Side-chain replacements in a minibinder against a RelE/ParE family toxin

The binding site on this type II toxin-antitoxin system RelE/ParE family toxin poses a mixed chemical problem. A strand offers backbone groups for hydrogen bonding, while neighboring helices present aromatic and aliphatic side chains among acidic and basic ones. A binder must cover nonpolar surface and accommodate the polar groups beside it. The starting design, a helical minibinder of 94 residues, meets the site mainly with its first two helices.

Target sequence: MEFYSVLLKPSVEKDFRGLPKAILSRVFSAIENLGEEPFPSKAAKLEGMDRTFRIRIGDYRIIYEVEKTKKVITILYVRHRREVYRRF

Starting binder sequence: SFNNIKGAYQALKNEGLDPKEVRRLLIRLQLYYYMYLGDKEKGAPKEEIEETRKLLEKAVKEMEEVLEKGNYSEEFKKRVREYIEEIKKALAEQ

Backbone model:
Amino acid sequence: MEFYSVLLKPSVEKDFRGLPKAILSRVFSAIENLGEEPFPSKAAKLEGMDRTFRIRIGDYRIIYEVEKTKKVITILYVRHRREVYRRF
Amino acid sequence: SFNNIKGAYQALKNEGLDPKEVRRLLIRLQLYYYMYLGDKEKGAPKEEIEETRKLLEKAVKEMEEVLEKGNYSEEFKKRVREYIEEIKKALAEQ
Repeated sequence: MEFYSVLLKPSVEKDFRGLPKAILSRVFSAIENLGEEPFPSKAAKLEGMDRTFRIRIGDYRIIYEVEKTKKVITILYVRHRREVYRRF
Repeated sequence: SFNNIKGAYQALKNEGLDPKEVRRLLIRLQLYYYMYLGDKEKGAPKEEIEETRKLLEKAVKEMEEVLEKGNYSEEFKKRVREYIEEIKKALAEQ
């Protein structure tokens, strides 16, 4: 199985500013792992969204898209669970 | 910078080489670069900024060694070097 390319949207830089350091460390590990395991057991597809998934890290969520044909993951947001809104 | 990383990933497959190590390094560069920029913007303690700077500098050095020792396309190397130059420019700012 080919390794996935992982891109971080520029908006993620701003999201990192607000993360507690212990959460940031866990977020880094989870993002690094997505290259090998794009659908980890703790990931869930966002309802009503195409190809968009979330991973829980404490009270925070990593929101990402998967393009299976091109084997590309794009990290869209890393935000507190209360700030994860549906963008439809 | 986002476009340079996207372009680098696209160029990487053109060599028929797709090592996990290179992809992990590209992920790490992005993570530490954004962490560094975020630390600077929020005015994190100088000790924390210096710690992040060291992590980023190490990742840059590792990628430069990979580019030098590996047999990657000129397009891949160009895209990654442009990204590294952006990072180095940010590291040089006060």

All structures are computed models of the complex, and the binding outcomes are predictions from them, not measurements. Each step is compared with the baseline, the best design up to that point.

Step 1. Changing binder Lys6 to Phe and Glu62 to Lys is predicted to impair binding. Phe6 lies against target Leu7 as the lysine does, and position 62, in the third helix, has no lasting target contact in either form. Elsewhere, binder Glu41 gains a salt bridge to target Arg17, but some packing on target Leu8 and Lys9 is lost. Neither replacement can be singled out, and the starting design remains the baseline.

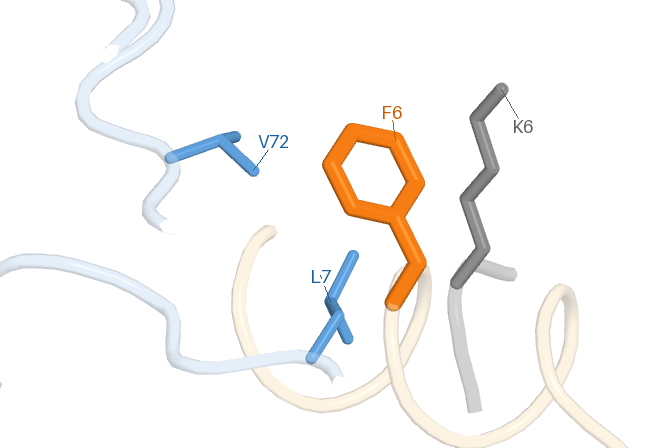
Binder Lys6 to Phe, with the old side chain in gray, the new one in orange, and target Leu7 and Val72 in blue. Dashes in these pictures mark polar contacts in a single prediction; the description keeps to bonds found in a majority of the models.

Step 2. Leu31 to Glu and Met35 to Leu, in the binder's second helix, are computed to be favorable. Leu31 touches target Leu8, Phe16, Phe28, Ile31 and Glu32, whereas Glu31 keeps only Phe28 and the like-charged Glu32. Leu35 retains the methionine's contacts with target Leu24 and Phe28 and adds Phe16. Better nonpolar packing at 35 may offset the seemingly awkward glutamate, although the effects are not separated. Both replacements enter the baseline.

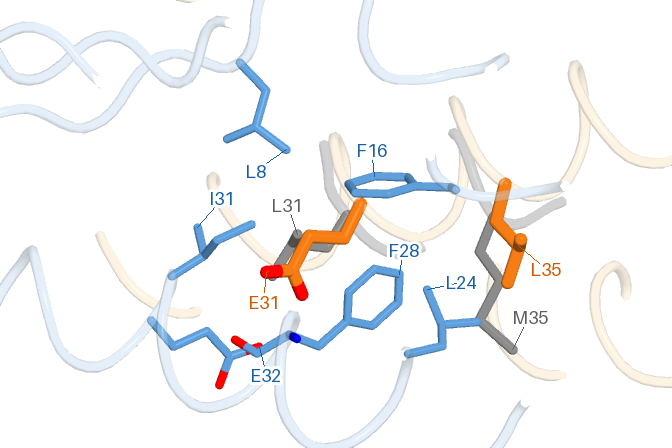
Binder Leu31 to Glu and Met35 to Leu, with target Leu8, Phe16, Leu24, Phe28, Ile31 and Glu32.

Step 3. Lys13 to Leu with Glu31 to Ser gives a large predicted loss. In the first helix, binder Lys13 rests on target Phe3 and hydrogen-bonds to the backbone of target Lys70; leucine cannot make that bond and only grazes Lys70. Ser31 still meets target Phe28 but no longer reaches Glu32. Contact thins in two places, and the baseline stands.

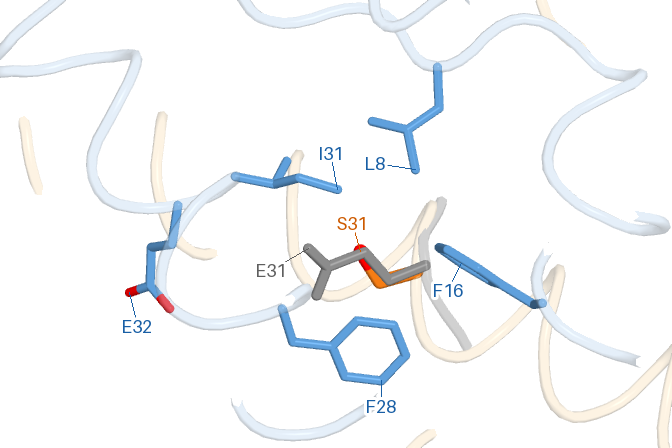
Binder Glu31 to Ser, with target Leu8, Phe16, Phe28, Ile31 and Glu32.

Step 4. Gln30 to Tyr and Glu51 to Gln are predicted to diminish binding sharply. In the baseline, binder Gln30 hydrogen-bonds to the strand backbone at target Val6 and Leu8, and binder Glu51 forms a salt bridge with target Lys21. The variant cannot be placed reliably, so its contacts are unknown. A bulky ring probably cannot reproduce the amide's paired bonds, and Gln51 lacks the charge for a salt bridge. Neither is kept.

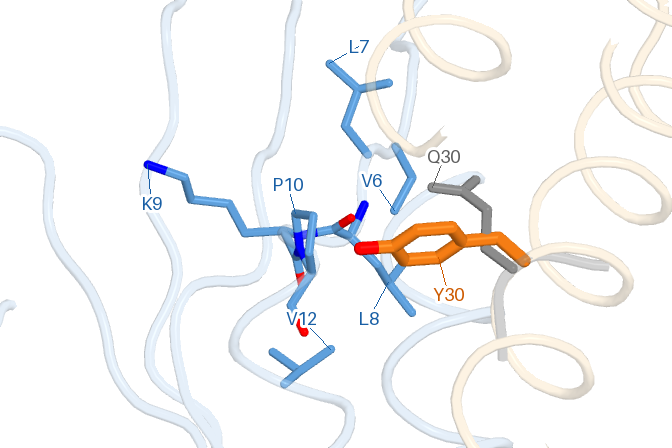
Binder Gln30 to Tyr, laid onto the baseline pose, with target Val6, Leu7, Leu8, Lys9, Pro10 and Val12.

Step 5. Leu12 to Ser and Glu31 to Gly are computed to be strongly unfavorable. Ser12 gives up the leucine's contact with target Phe3, and Gly31, lacking a side chain, only brushes target Leu8, Phe16 and Phe28. Binder Arg23 also loses its hydrogen bond to the backbone of target Gly35. Glycine may additionally loosen the helix. The baseline is unchanged.

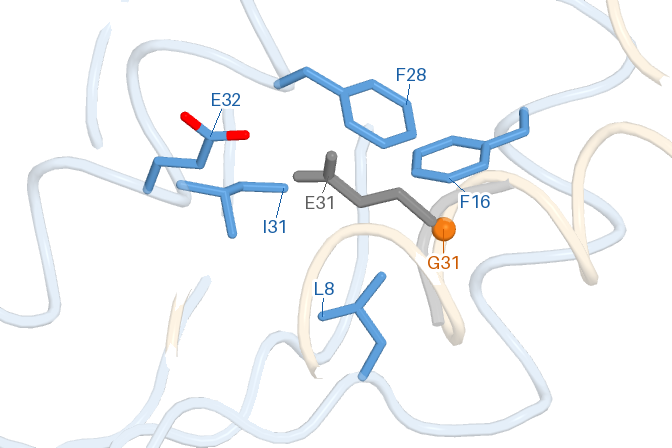
Binder Glu31 to Gly, with target Leu8, Phe16, Phe28, Ile31 and Glu32.

Step 6. Leu12 to Gln with Glu31 to Ala is predicted to impair binding severely. Gln12 makes no stable contact with target Phe3, and Ala31 reaches only target Phe28. Alanine favors helices, so flexibility is an unlikely common cause for this result and the previous one. Lost packing at binder position 12, 31 or both fits better. The pair is discarded.

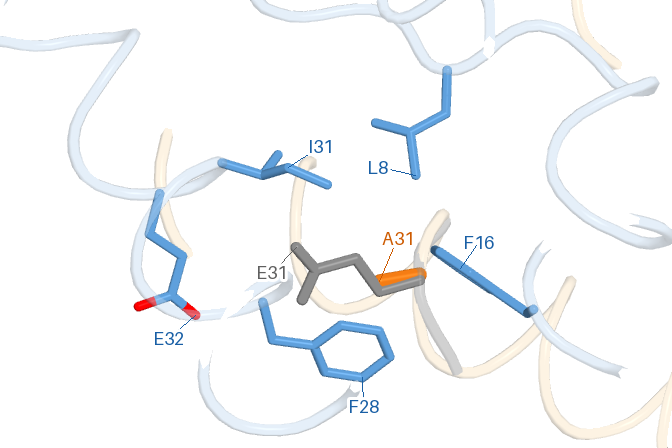
Binder Glu31 to Ala, with target Leu8, Phe16, Phe28, Ile31 and Glu32.

Step 7. Phe2 to Tyr, Ile5 to Met and Lys20 to Met bring a large predicted loss. Tyr2 adds target Pro10 to its neighbors and Met20 adds target Phe3, but Met5 loses the isoleucine's hold on target Leu7. Binder Lys13 also leaves Phe3, and binder Arg23 loses its bond to target Gly35. These losses may outweigh the added packing, and the baseline is retained.

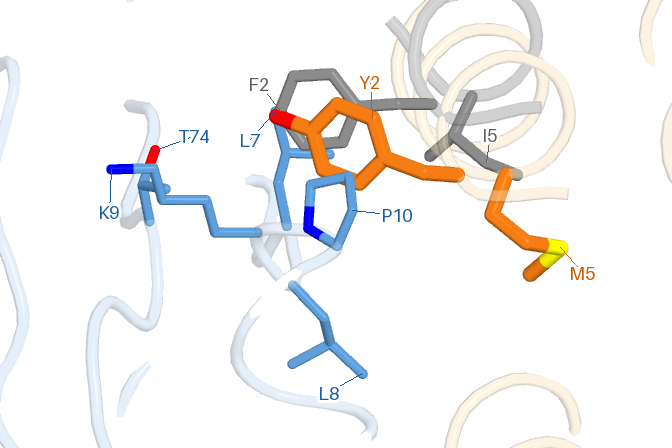
Binder Phe2 to Tyr and Ile5 to Met, with target Leu7, Leu8, Lys9, Pro10 and Thr74.

Step 8. Lys13 to Glu and Glu31 to Leu leave predicted binding about the same. Glu13 loses the contacts with target Phe3 and Lys70, while Leu31 recovers target Leu8, Phe16 and Ile31. Binder Lys20 and Arg24 now touch Phe3, so gains and losses may cancel. Comparison with step 3 suggests that position 31 benefits from bulk, though the replacements at 13 differ. Neither change is adopted.

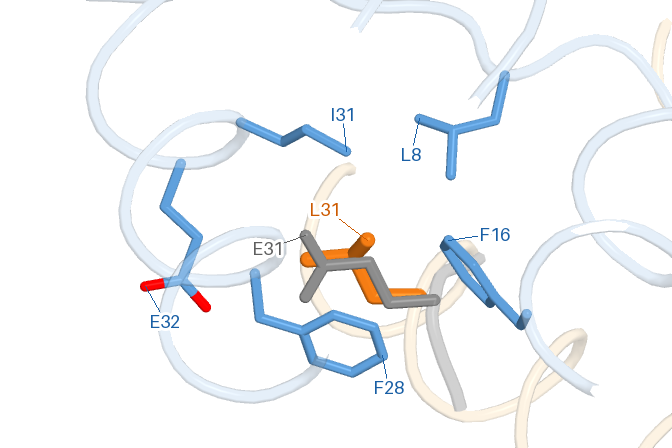
Binder Glu31 to Leu, with target Leu8, Phe16, Phe28, Ile31 and Glu32.

Step 9. Leu35 to Ile and Leu37 to Ala are predicted to diminish binding. Ile35 touches the same target residues as leucine, namely Phe16, Leu24 and Phe28. Ala37 scarcely reaches target Glu13, against which Leu37 packs, and binder Tyr34 loses target Val12. Either the shortened side chain or isoleucine's different branching could be responsible. Both leucines stay.

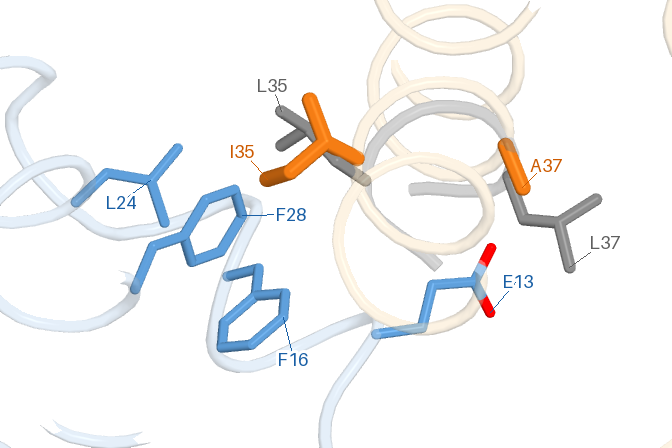
Binder Leu35 to Ile and Leu37 to Ala, with target Glu13, Phe16, Leu24 and Phe28.

Step 10. Asp39 to Leu and Glu41 to Gln, late in the second helix, are predicted to boost binding. Asp39 has no persistent target contact, whereas Leu39 lies against target Arg17. Gln41 exchanges the glutamate's salt bridge to that arginine for a hydrogen bond. Arginine has a nonpolar stem and a charged tip, so combined packing and hydrogen bonding plausibly suit it. Both replacements are carried forward.

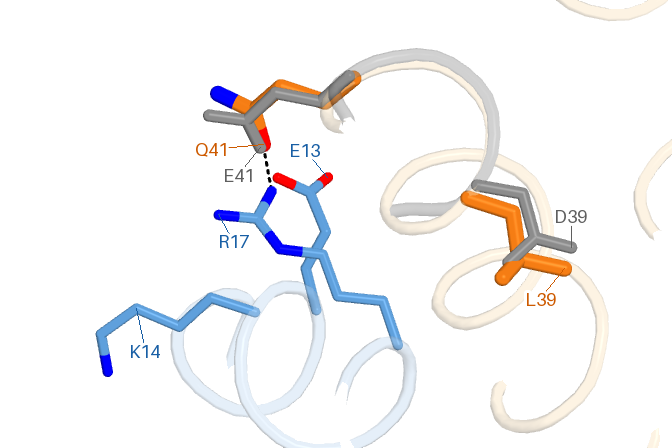
Binder Asp39 to Leu and Glu41 to Gln, with target Glu13, Lys14 and Arg17.

Step 11. Phe2 to Gln, Ala11 to Ile and Glu93 to Gln yield a predicted gain. Phe2 lies along target Leu7, Leu8 and Lys9; Gln2 instead hydrogen-bonds to the Leu8 backbone and touches Pro10, while binder Tyr34 gives up its own bond to Leu8. Binder positions 11 and 93 have no lasting target contact before or after. The amide may suit this strand, but indirect effects of the other two cannot be excluded. All three join the baseline.

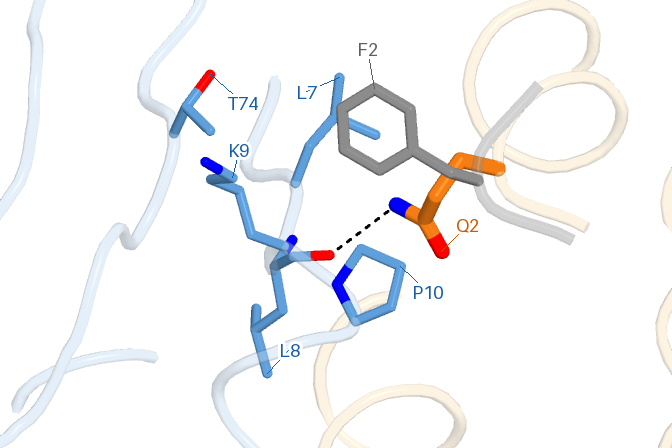
Binder Phe2 to Gln, with target Leu7, Leu8, Lys9, Pro10 and Thr74.

Step 12. Lys20 to Asn, Arg23 to Val and Gln30 to Tyr are computed to be highly unfavorable. In the baseline, both basic residues form salt bridges with target Glu36, and Gln30 bonds to the target strand. No trustworthy arrangement emerges for the variant. That echoes step 4 and casts suspicion on Tyr30, although removing both charges could also matter. The baseline holds.

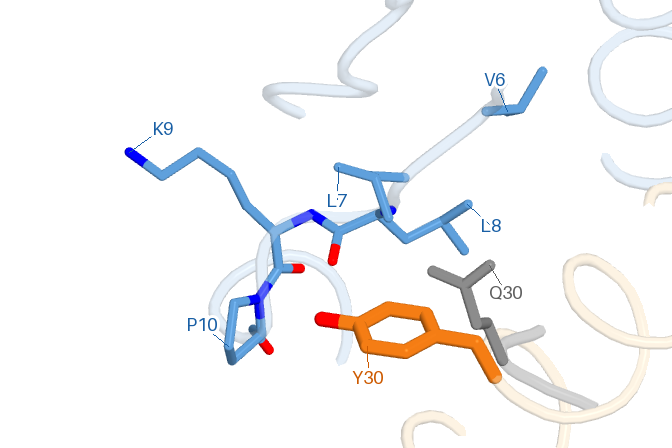
Binder Gln30 to Tyr, laid onto the baseline pose, with target Val6, Leu7, Leu8, Lys9 and Pro10.

Step 13. Leu37 to Asn with Lys42 to Thr is computed to be roughly neutral. Leu37 only skims target Glu13 in this baseline, whereas Asn37 hydrogen-bonds to it, as binder Gln41 now does. Thr42 stays against target Arg17 but loses the lysine's bond to its backbone. The new bonds may balance the lost one, and the replacements are not kept.

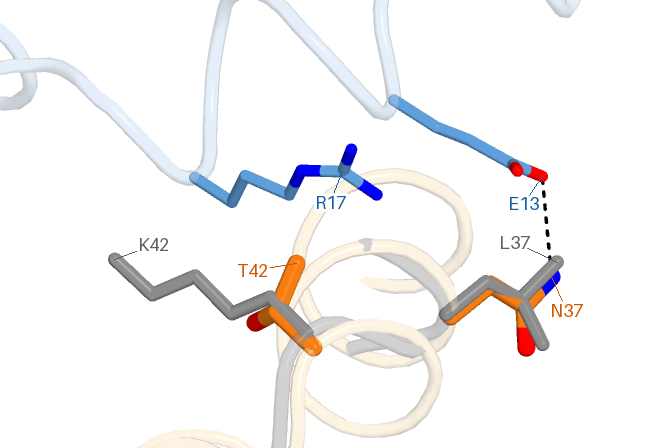
Binder Leu37 to Asn and Lys42 to Thr, with target Glu13 and Arg17.

Step 14. Gln2 to Arg, Arg23 to Tyr and Arg24 to Glu are predicted to impair binding greatly. The baseline uses Gln2 at target Leu8, Arg23 at target Phe3, Gly35 and Glu36, and Arg24 at target Glu32. The variant's placement is too uncertain to assign contacts. Removing two positive charges and adding a negative one beside target glutamates is a likely liability. The baseline is unchanged.

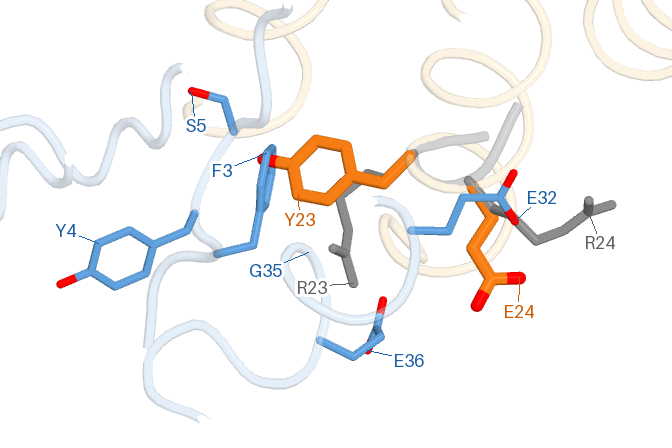
Binder Arg23 to Tyr and Arg24 to Glu, laid onto the baseline pose, with target residues including Phe3, Glu32, Gly35 and Glu36.

Step 15. Asp18 to Glu and Arg23 to Glu produce a large predicted loss. Binder Asp18, in a loop, touches target Phe3, and Arg23 engages target Phe3, Gly35 and Glu36. Neither new glutamate holds a contact. The binder shifts, and its Tyr9 and Leu12 also leave Phe3. Repulsion between binder Glu23 and target Glu36 may drive the movement. The pair is dropped.

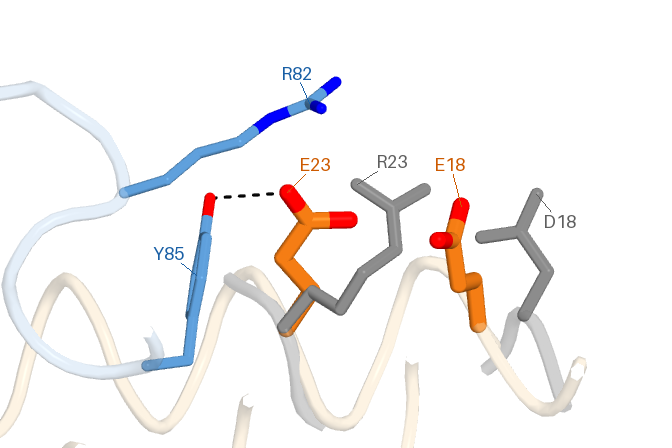
Binder Asp18 to Glu and Arg23 to Glu, with the old binder laid onto the new pose beside target Arg82 and Tyr85.

Step 16. Tyr9 to Arg and Tyr34 to Gly are predicted to diminish binding steeply. Tyr9 spans target Phe3, Ser5, Val6 and Leu7 and bonds to the Val6 backbone; Arg9 keeps only Leu7. Tyr34 covers target Leu8, Lys9, Pro10, Val12, Glu13 and Phe16, while Gly34 hardly reaches Glu13. Binder Gln2 also loses its contacts. The rings appear to support much of the interface, though their separate shares are unknown, and both are retained.

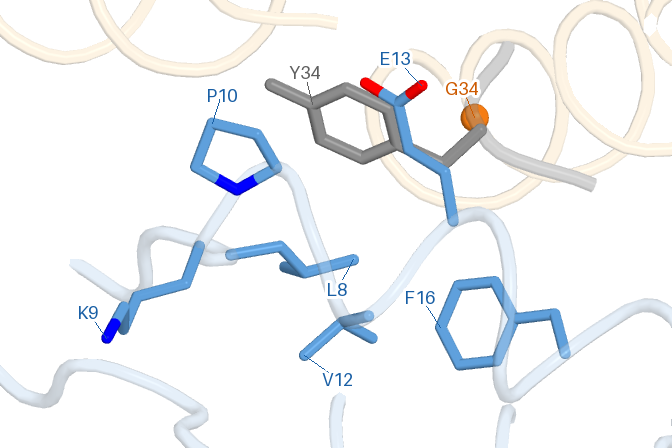
Binder Tyr34 to Gly, with target Leu8, Lys9, Pro10, Val12, Glu13 and Phe16.

The best design is the baseline from step 11, which is predicted to improve binding greatly over the start and has a confidently modeled interface. It carries Phe2 to Gln, Ala11 to Ile, Leu31 to Glu, Met35 to Leu, Asp39 to Leu, Glu41 to Gln and Glu93 to Gln.

Final binder sequence: SQNNIKGAYQILKNEGLDPKEVRRLLIRLQEYYYLYLGLKQKGAPKEEIEETRKLLEKAVKEMEEVLEKGNYSEEFKKRVREYIEEIKKALAQQ

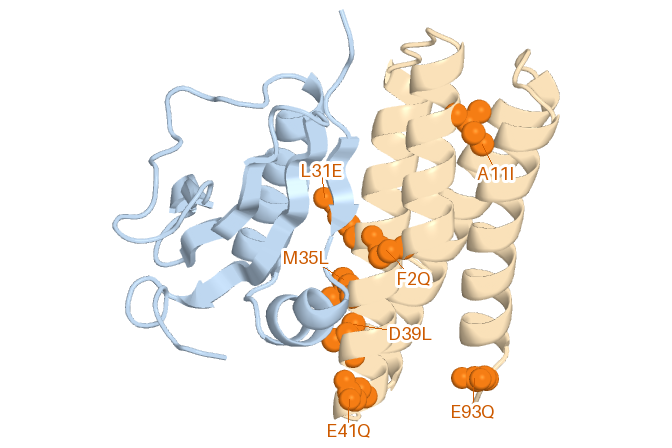
The final complex, with the target in pale blue, the binder in pale orange, and side chains that differ from the start as orange spheres.

Because replacements always come in groups, preferences at single positions are inferences. Along the target strand, the predictions favor side chains that hydrogen-bond to the backbone of Val6 and Leu8, here binder Gln2, Tyr9 and Gln30. They also favor broad packing nearby: binder Ile5 on target Leu7, Leu12 on target Phe3, the Tyr34 ring between target Leu8 and Phe16, and Leu35 against target Phe16, Leu24 and Phe28. At binder position 31, designs with Glu or Leu fare better than those with Ser, Ala or Gly.

At the charged margins, the predictions favor basic residues facing target Glu32 and Glu36, notably binder Arg23, and leucine at 39 with glutamine at 41 around target Arg17. Binder positions 37 and 42 tolerate a joint change to Asn and Thr. The predictions argue against tyrosine at 30, an uncharged or acidic residue at 23, and combinations that strip the rings from 9 and 34 or reduce the packing around target Phe3.